The target is R-spondin-2, or possibly one domain of it: EVVPHNCTLVSVSVGWLDYCSSCVRCSGDNGCSTCQKKLFLLIWREGIRQYGACVHSCPPGYFGVRGQEVNRCTKCKTSYCETCFSKDFCMRCKEGFYLFKGKCLISCPEGTAPDQQQRECFEEWGVSLWSEWSRCSRKRQTCGYKWGTESRTRQVMKAPVEEKLPCPVLTESRKCRMKKRCPG

The starting design is a 67-residue minibinder: MSELMRQLIAAIEELIALMRQAGYSQEEIRMYERLLKHFKENPDKYKPSETRLWLGKVEDMKEKAAQ

The two are predicted to dock like this:
Amino acid sequence: EVVPHNCTLVSVSVGWLDYCSSCVRCSGDNGCSTCQKKLFLLIWREGIRQYGACVHSCPPGYFGVRGQEVNRCTKCKTSYCETCFSKDFCMRCKEGFYLFKGKCLISCPEGTAPDQQQRECFEEWGVSLWSEWSRCSRKRQTCGYKWGTESRTRQVMKAPVEEKLPCPVLTESRKCRMKKRCPG
Amino acid sequence: MSELMRQLIAAIEELIALMRQAGYSQEEIRMYERLLKHFKENPDKYKPSETRLWLGKVEDMKEKAAQ
Repeated sequence: EVVPHNCTLVSVSVGWLDYCSSCVRCSGDNGCSTCQKKLFLLIWREGIRQYGACVHSCPPGYFGVRGQEVNRCTKCKTSYCETCFSKDFCMRCKEGFYLFKGKCLISCPEGTAPDQQQRECFEEWGVSLWSEWSRCSRKRQTCGYKWGTESRTRQVMKAPVEEKLPCPVLTESRKCRMKKRCPG
Repeated sequence: MSELMRQLIAAIEELIALMRQAGYSQEEIRMYERLLKHFKENPDKYKPSETRLWLGKVEDMKEKAAQ
């Protein structure tokens, strides 16, 4: 006994039909537990009861996961996320929050500014991608020492309106292990 | 950058192109442009297992966009 009488015998108020629409297993107590193929099962709680319904696309804050027997809406793990690519990577934040490197922040980090329309932090300094790391070297040689230095650069492509933002880092260096033995 | 990450970046570029041809909204396309920018700027941040899952997800999205 999985289908409530008001879903099968008499077409009644809107709320009941929504829970059983496109549902393979439905009950009056908990709504849908199994959806038709290609639909996603969305589960939520109201008080102490759990309910299910079938949706064609998952609502904001969820993303679809396809399973062997059932597709399910799974909640984005990133707080304040409206649309996520995966549980840990957000693509669009809820209103009032700004996207930065897959996370939703209430304020943007130093060196970036909020864009309320796009709901993202963008660098006021427009910079190019980093270059490749240089070859590990010391004293202009790529061998003959145990440790050397490698560096990479990027260029400013756009400067901000002259406000209080600091200039971004354009050169980055780090220690690297190099071959002590020089060929030939 | 790993070969898997190169494949993922290329797949997202193809997805965006397909979305433009299919007439997707600017907002939808921009979401994937942000994703593309993120991976180009952080090509070594993720494990191969994560990258493989995401590549599969993008390939599925490309099929939908090509309809």

The site lies mostly on the target's strands. Hydrophobic Phe85, Phe89 and Met91 meet the binder's second and third helices, while Arg92, Gln118 and Glu120 offer polar partners. All structures and binding effects here, however plausible, are computed predictions, never measurements.

Each variant is compared with the parent sequence, the best design up to that point. Changed residues are always the binder's, and their partners are the target's.

What does p.Trp54Ile do in helix 3, where the tryptophan rests against Phe85?

Result: The variant is a poorer predicted binder. Ile54 still reaches Phe85, but the pose shifts and binder Arg34 loses its hydrogen bonds to Gln118. The broad indole ring may help seat the binder.

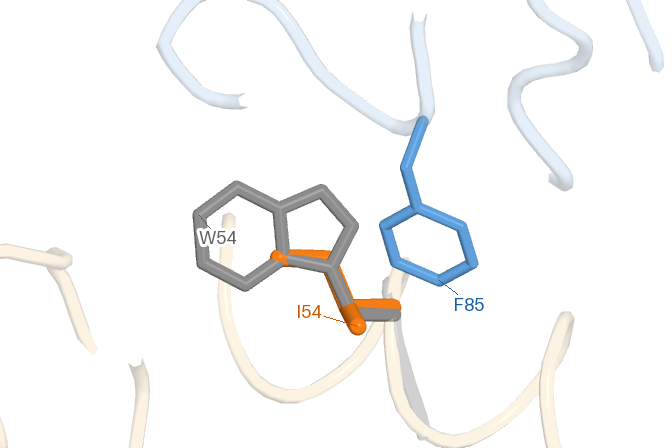
Close-up of p.Trp54Ile near Phe85, the old binder overlaid on the new pose, with the old side chain gray, the new one orange and target residues blue. These views use one predicted model apiece and draw its polar contacts as dashes; the text goes by what most predictions agree on, which may be fewer bonds.

What follows from p.Arg34Met/p.Leu35Lys/p.Glu41Tyr in helix 2? Arg34 hydrogen-bonds to Gln118 and the Met91 backbone and pairs with Glu120. Leu35 touches Phe85 and Phe89, while Glu41 has no consistent partner.

Result: This is a far poorer predicted binder, with no reliable placement on the target. A charge among aromatic rings could be costly, as could losing the arginine's bonds, but the effects cannot be separated.

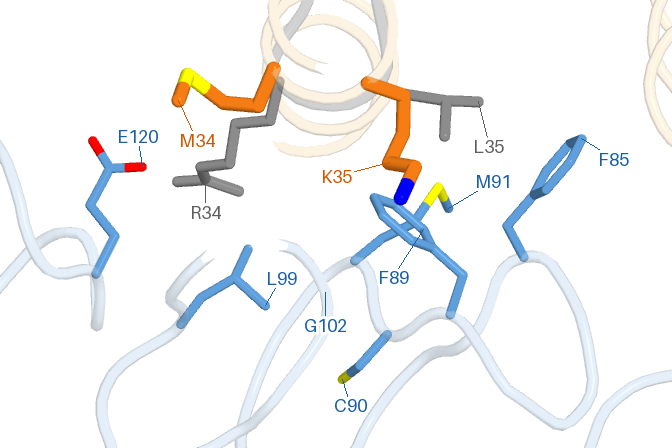
p.Arg34Met and p.Leu35Lys, overlaid on the parent's pose, near Phe85, Phe89, Met91 and Glu120.

How does p.Met61Tyr fare in helix 3, where the methionine only grazes Phe85?

Result: Predicted binding is about the same, and the parent sequence stays. Tyr61 finds no lasting partner, so the larger ring seems to add nothing.

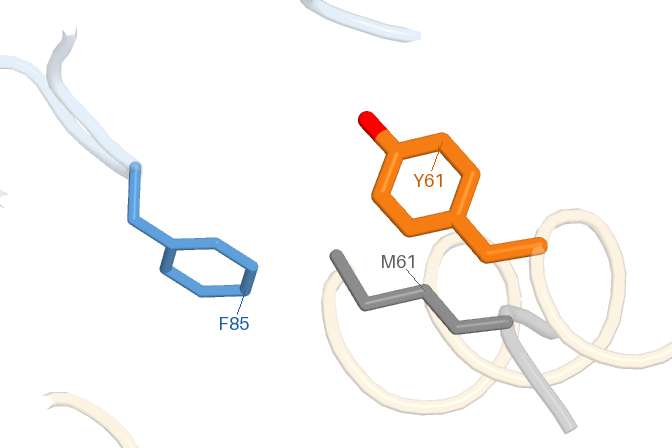
p.Met61Tyr beside Phe85.

What happens with p.Glu41Arg, a charge reversal at a helix 2 position without a regular partner?

Result: A poorer predicted binder emerges, and its pose is uncertain. The contacts do not explain why.

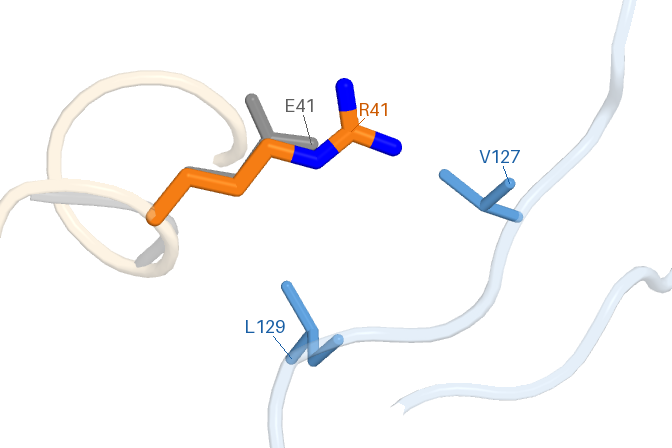
p.Glu41Arg, overlaid on the parent's pose, with Val127 and Leu129.

What comes of p.Arg34Gln/p.Trp54His/p.Val58Phe? Arg34 bonds to Met91, Gln118 and Glu120, while Trp54 and Val58 both contact Phe85.

Result: The combination is a much poorer predicted binder and has no dependable pose. It may disturb both the polar and hydrophobic parts of the interface, though no single change can be blamed.

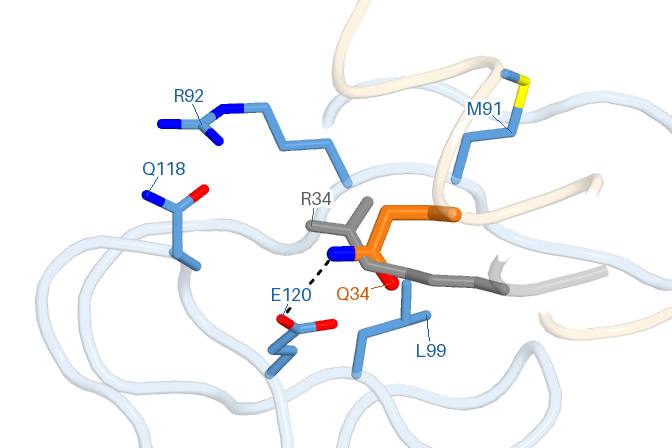
p.Arg34Gln with Met91, Arg92, Leu99, Gln118 and Glu120.

What is the effect of p.His38Trp, where the helix 2 histidine lies against Phe89?

Result: The variant is a better predicted binder and becomes the parent sequence. Trp38 keeps Phe89 and also reaches Lys101. Its larger ring probably covers more of the phenyl group and the lysine's hydrocarbon stem. Elsewhere, binder Arg30 gains a salt bridge to Glu162.

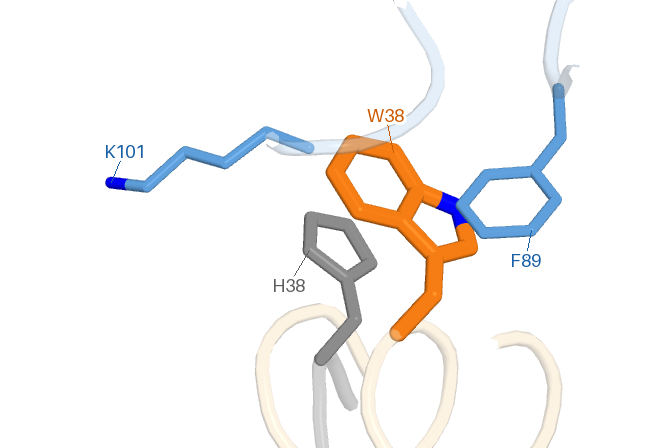
p.His38Trp with Phe89 and Lys101.

How does p.Tyr46Ala affect a binder loop whose tyrosine just brushes Asp88?

Result: Trimming the ring gives a poorer predicted binder. Ala46 has no stable contact, and the binder loses its links to Val161 and Glu162. So light a contact explains little; the tyrosine might support the binder's own shape.

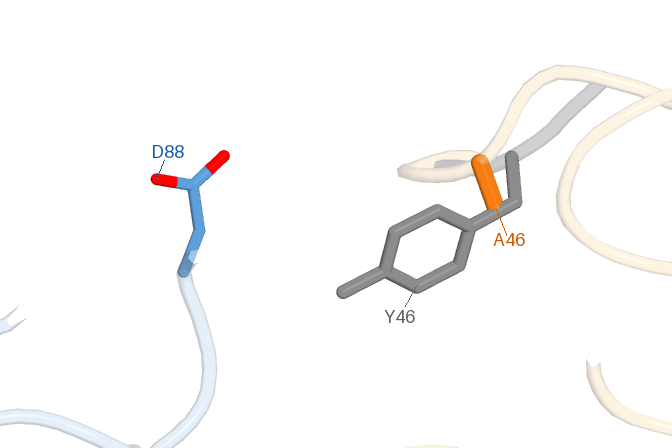
p.Tyr46Ala near Asp88.

What does p.Trp38Tyr do to the contact with Phe89 and Lys101?

Result: Tyrosine makes for a poorer predicted binder. It touches the same residues, but its single ring presumably covers them less fully.

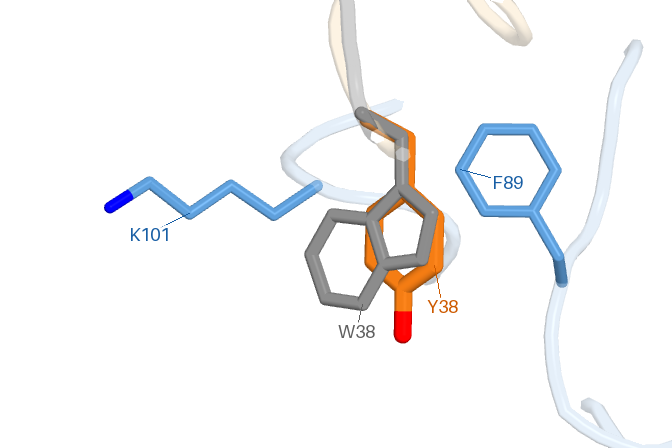
p.Trp38Tyr with Phe89 and Lys101.

What about p.Lys57Asn in helix 3? The lysine leans on Phe85 and hydrogen-bonds to the backbones of Gly64 and Phe85.

Result: This better predicted binder is the new parent sequence. Asn57 keeps only the Gly64 bond. A short, neutral amide may make that bond more cheaply than a flexible lysine near positive Arg66. The links to Val161 and Glu162 disappear, so they seem dispensable.

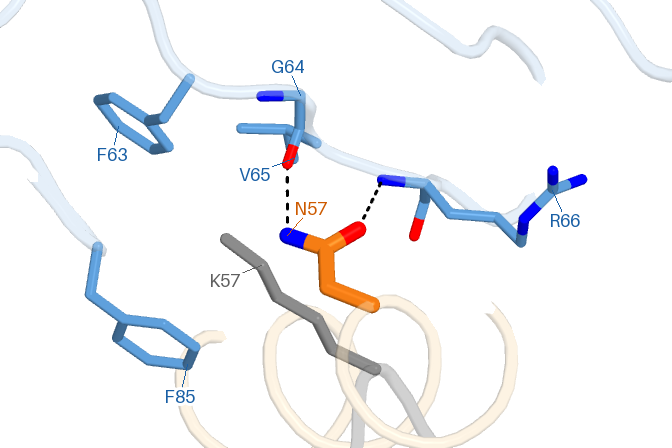
p.Lys57Asn with Gly64, Val65, Arg66 and Phe85.

What happens when p.Asn57Tyr replaces the amide bonded to the Gly64 backbone?

Result: The variant is a far poorer predicted binder. Tyr57 contacts Phe40 and Phe85 but loses the hydrogen bond. The ring may crowd the site and leave the backbone without a partner, outweighing the added packing.

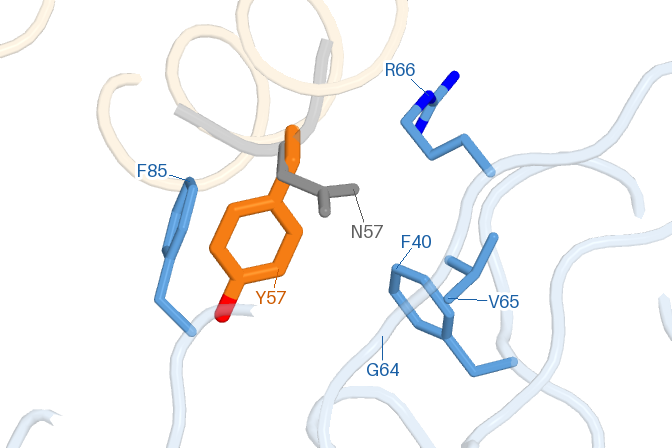
p.Asn57Tyr with Phe40, Gly64, Arg66 and Phe85.

How does p.Trp38Tyr, at the Phe89 and Lys101 contact, behave with Asn57 in place?

Result: Again it yields a poorer predicted binder. Both partners remain, though binder Arg34 slips off Leu99. The repeat supports a preference for the larger ring.

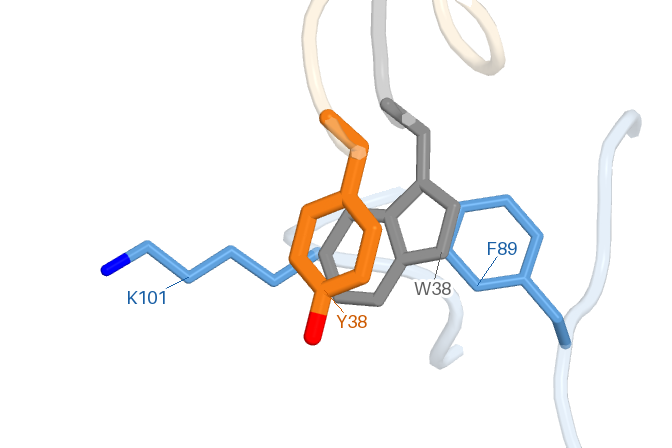
p.Trp38Tyr beside Phe89 and Lys101.

What does p.Leu53Val do in helix 3, where the leucine sits against Val65 and Arg66?

Result: The variant is neither a better nor a poorer predicted binder, and is not kept. Val53 hardly reaches Arg66, while binder Asn57 gains a hydrogen bond to that residue. The leucine's packing may matter little, or the new bond may compensate.

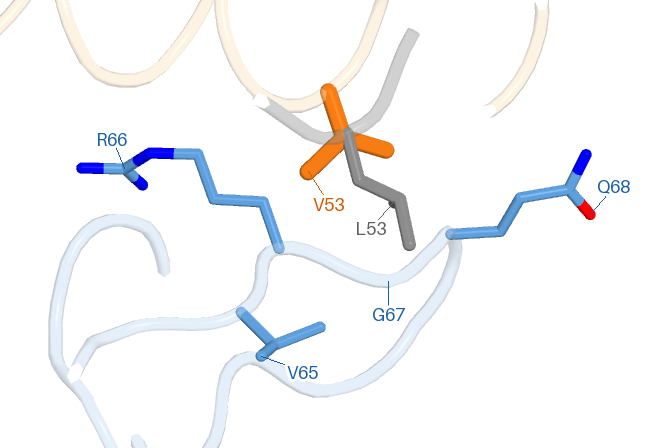
p.Leu53Val with Val65, Arg66, Gly67 and Gln68.

How does p.Met31Thr/p.Leu35Ile/p.Phe39Ile fare in helix 2? Met31 touches Thr83, Met91 and Arg92, Leu35 touches Phe85 and Phe89, and Phe39 touches Phe85.

Result: Together they give a much poorer predicted binder that cannot be placed with confidence. All the new residues are beta-branched, which may weaken the helix and spoil its fit, but their individual shares are unknown.

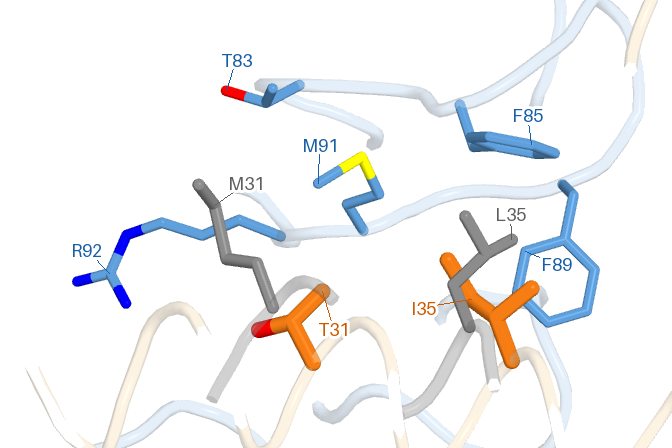
p.Leu35Ile and p.Met31Thr with Thr83, Phe85, Phe89, Met91 and Arg92.

What follows when p.Leu53Glu puts an acid in place of the leucine against Val65 and Arg66?

Result: The variant is a better predicted binder and takes over as the parent sequence. Glu53 preserves the packing and hydrogen-bonds to the Arg66 backbone, while binder Asn57 and the Gly56 backbone also bond to Arg66. A long side chain with a polar tip seems to suit this strand, offering a bond that leucine and valine cannot.

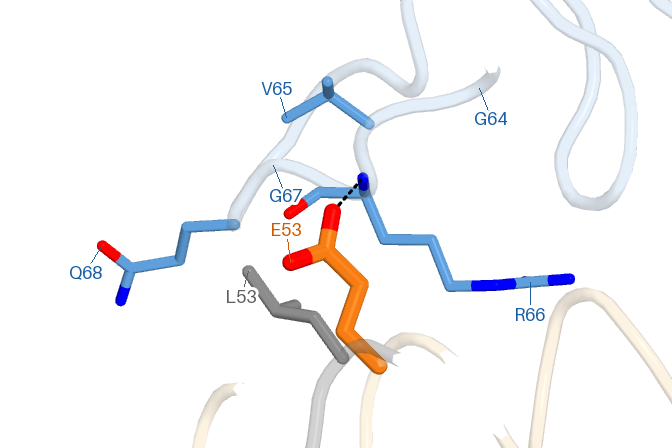
p.Leu53Glu with Gly64, Val65, Arg66, Gly67 and Gln68.

What comes of p.Arg34His/p.Gly56Glu/p.Lys64Gln? Arg34 engages Met91, Leu99, Gln118 and Glu120. In helix 3, the Gly56 backbone bonds to Arg66, and Lys64 bonds to Ser57.

Result: The set produces a better predicted binder, and all three changes are carried forward. His34 contacts Leu99 and hydrogen-bonds to Glu120, Glu56 forms a salt bridge with Arg66, and Gln64 skims His56 and Ser57. The new charge pair, the histidine's fit or a steadier helix without glycine could each contribute.

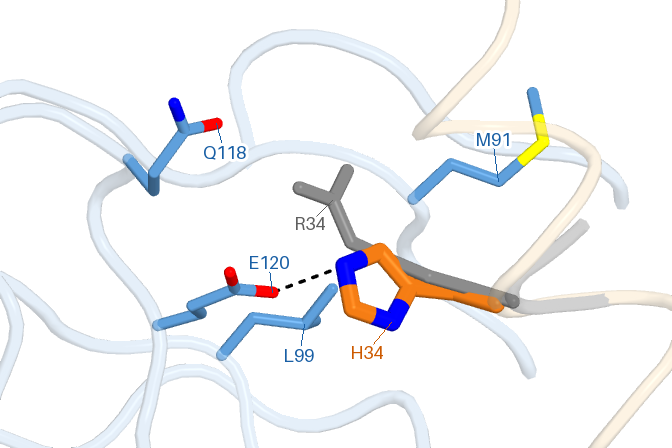
p.Arg34His with Met91, Leu99, Gln118 and Glu120.

What is the effect of p.Tyr32Phe/p.Glu53Gln/p.Glu56Asp? Tyr32 in helix 2 rests on Met91, Glu53 bonds to the Arg66 backbone, and Glu56 pairs with its side chain.

Result: The variant is a comparable predicted binder, so the parent sequence stands. Phe32 keeps Met91 and Gln53 keeps the backbone bond, while Asp56 touches Arg66 without a salt bridge. Unless effects cancel, neither that bridge nor the charge at 53 seems essential.

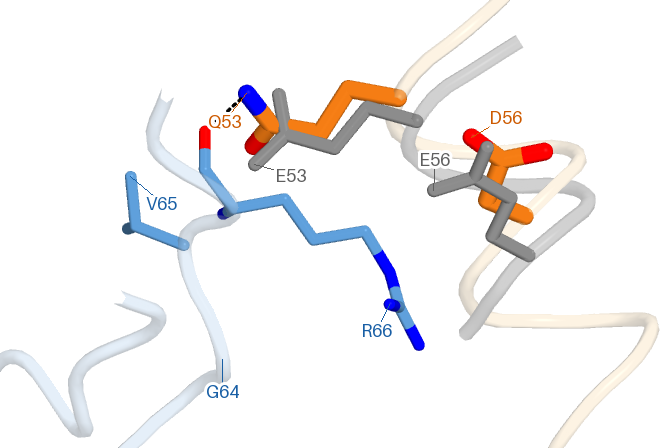
p.Glu53Gln and p.Glu56Asp with Gly64, Val65 and Arg66.

What happens when p.Gln64Lys restores lysine where the glutamine lightly meets His56 and Ser57?

Result: Predicted binding hardly moves, and Gln64 is retained. Lys64 only grazes Ser57. The earlier combined gain therefore probably came from His34, Glu56 or both.

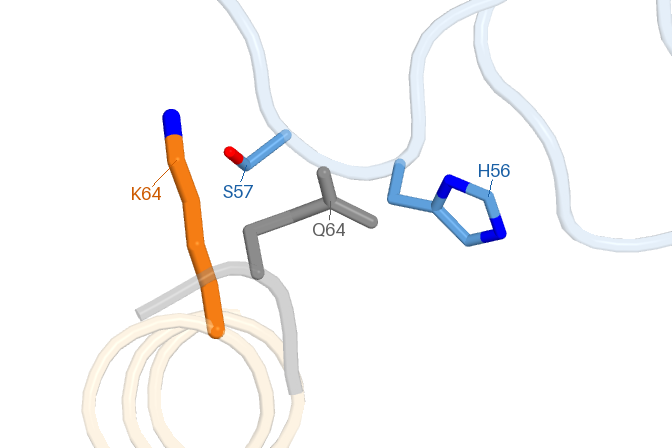
p.Gln64Lys with His56 and Ser57.

How does p.Trp54Ile fare now that the tryptophan touches both Phe85 and Ser86?

Result: Once more, isoleucine gives a poorer predicted binder. It reaches only Phe85, and binder Leu35 loses Met91. The indole's breadth again appears to help seat the helices.

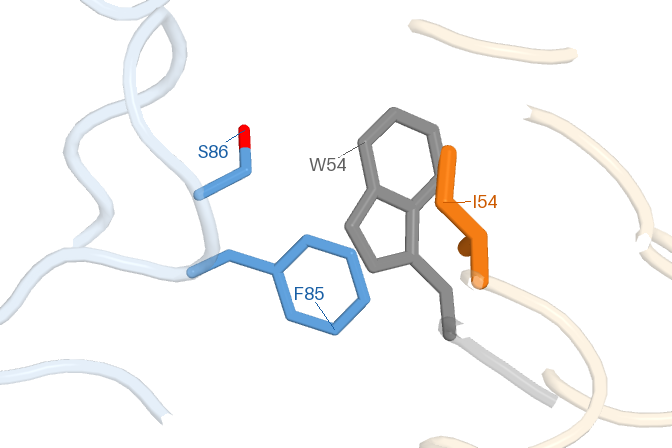
p.Trp54Ile with Phe85 and Ser86.

The best design carries p.Arg34His/p.His38Trp/p.Leu53Glu/p.Gly56Glu/p.Lys57Asn/p.Lys64Gln. It is a far better predicted binder than the starting design, with a confidently modelled interface.

Its sequence is: MSELMRQLIAAIEELIALMRQAGYSQEEIRMYEHLLKWFKENPDKYKPSETREWLENVEDMKEQAAQ

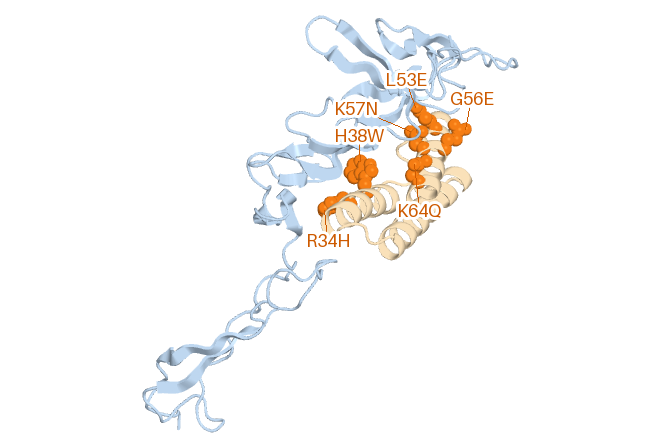
The whole final complex, with the target pale blue, the binder pale orange and side chains that differ from the start as orange spheres.

The predictions favor broad hydrophobic cover over the target's Phe85, Phe89 and Met91. Binder Met31, Tyr32, Leu35, Phe39 and Val58 supply much of it, though none was tested alone. The clearest preferences are for tryptophan at 38, against Phe89 and Lys101, and at 54, against Phe85 and Ser86.

Along the target's Gly64 to Arg66 strand, they favor polar partners: a compact asparagine at binder position 57 and a longer hydrogen-bonding side chain at 53. Binder Glu56 and Asp60 also pair with Arg66. At the other edge, binder Arg30 and His34 engage Glu120, and Glu27 pairs with Arg92. Positions 61 and 64 tolerate the changes tried.

The predictions argue against smaller side chains at 38, 46 or 54, a bulky ring at 57, arginine at 41, and replacing several central hydrophobic contacts at once.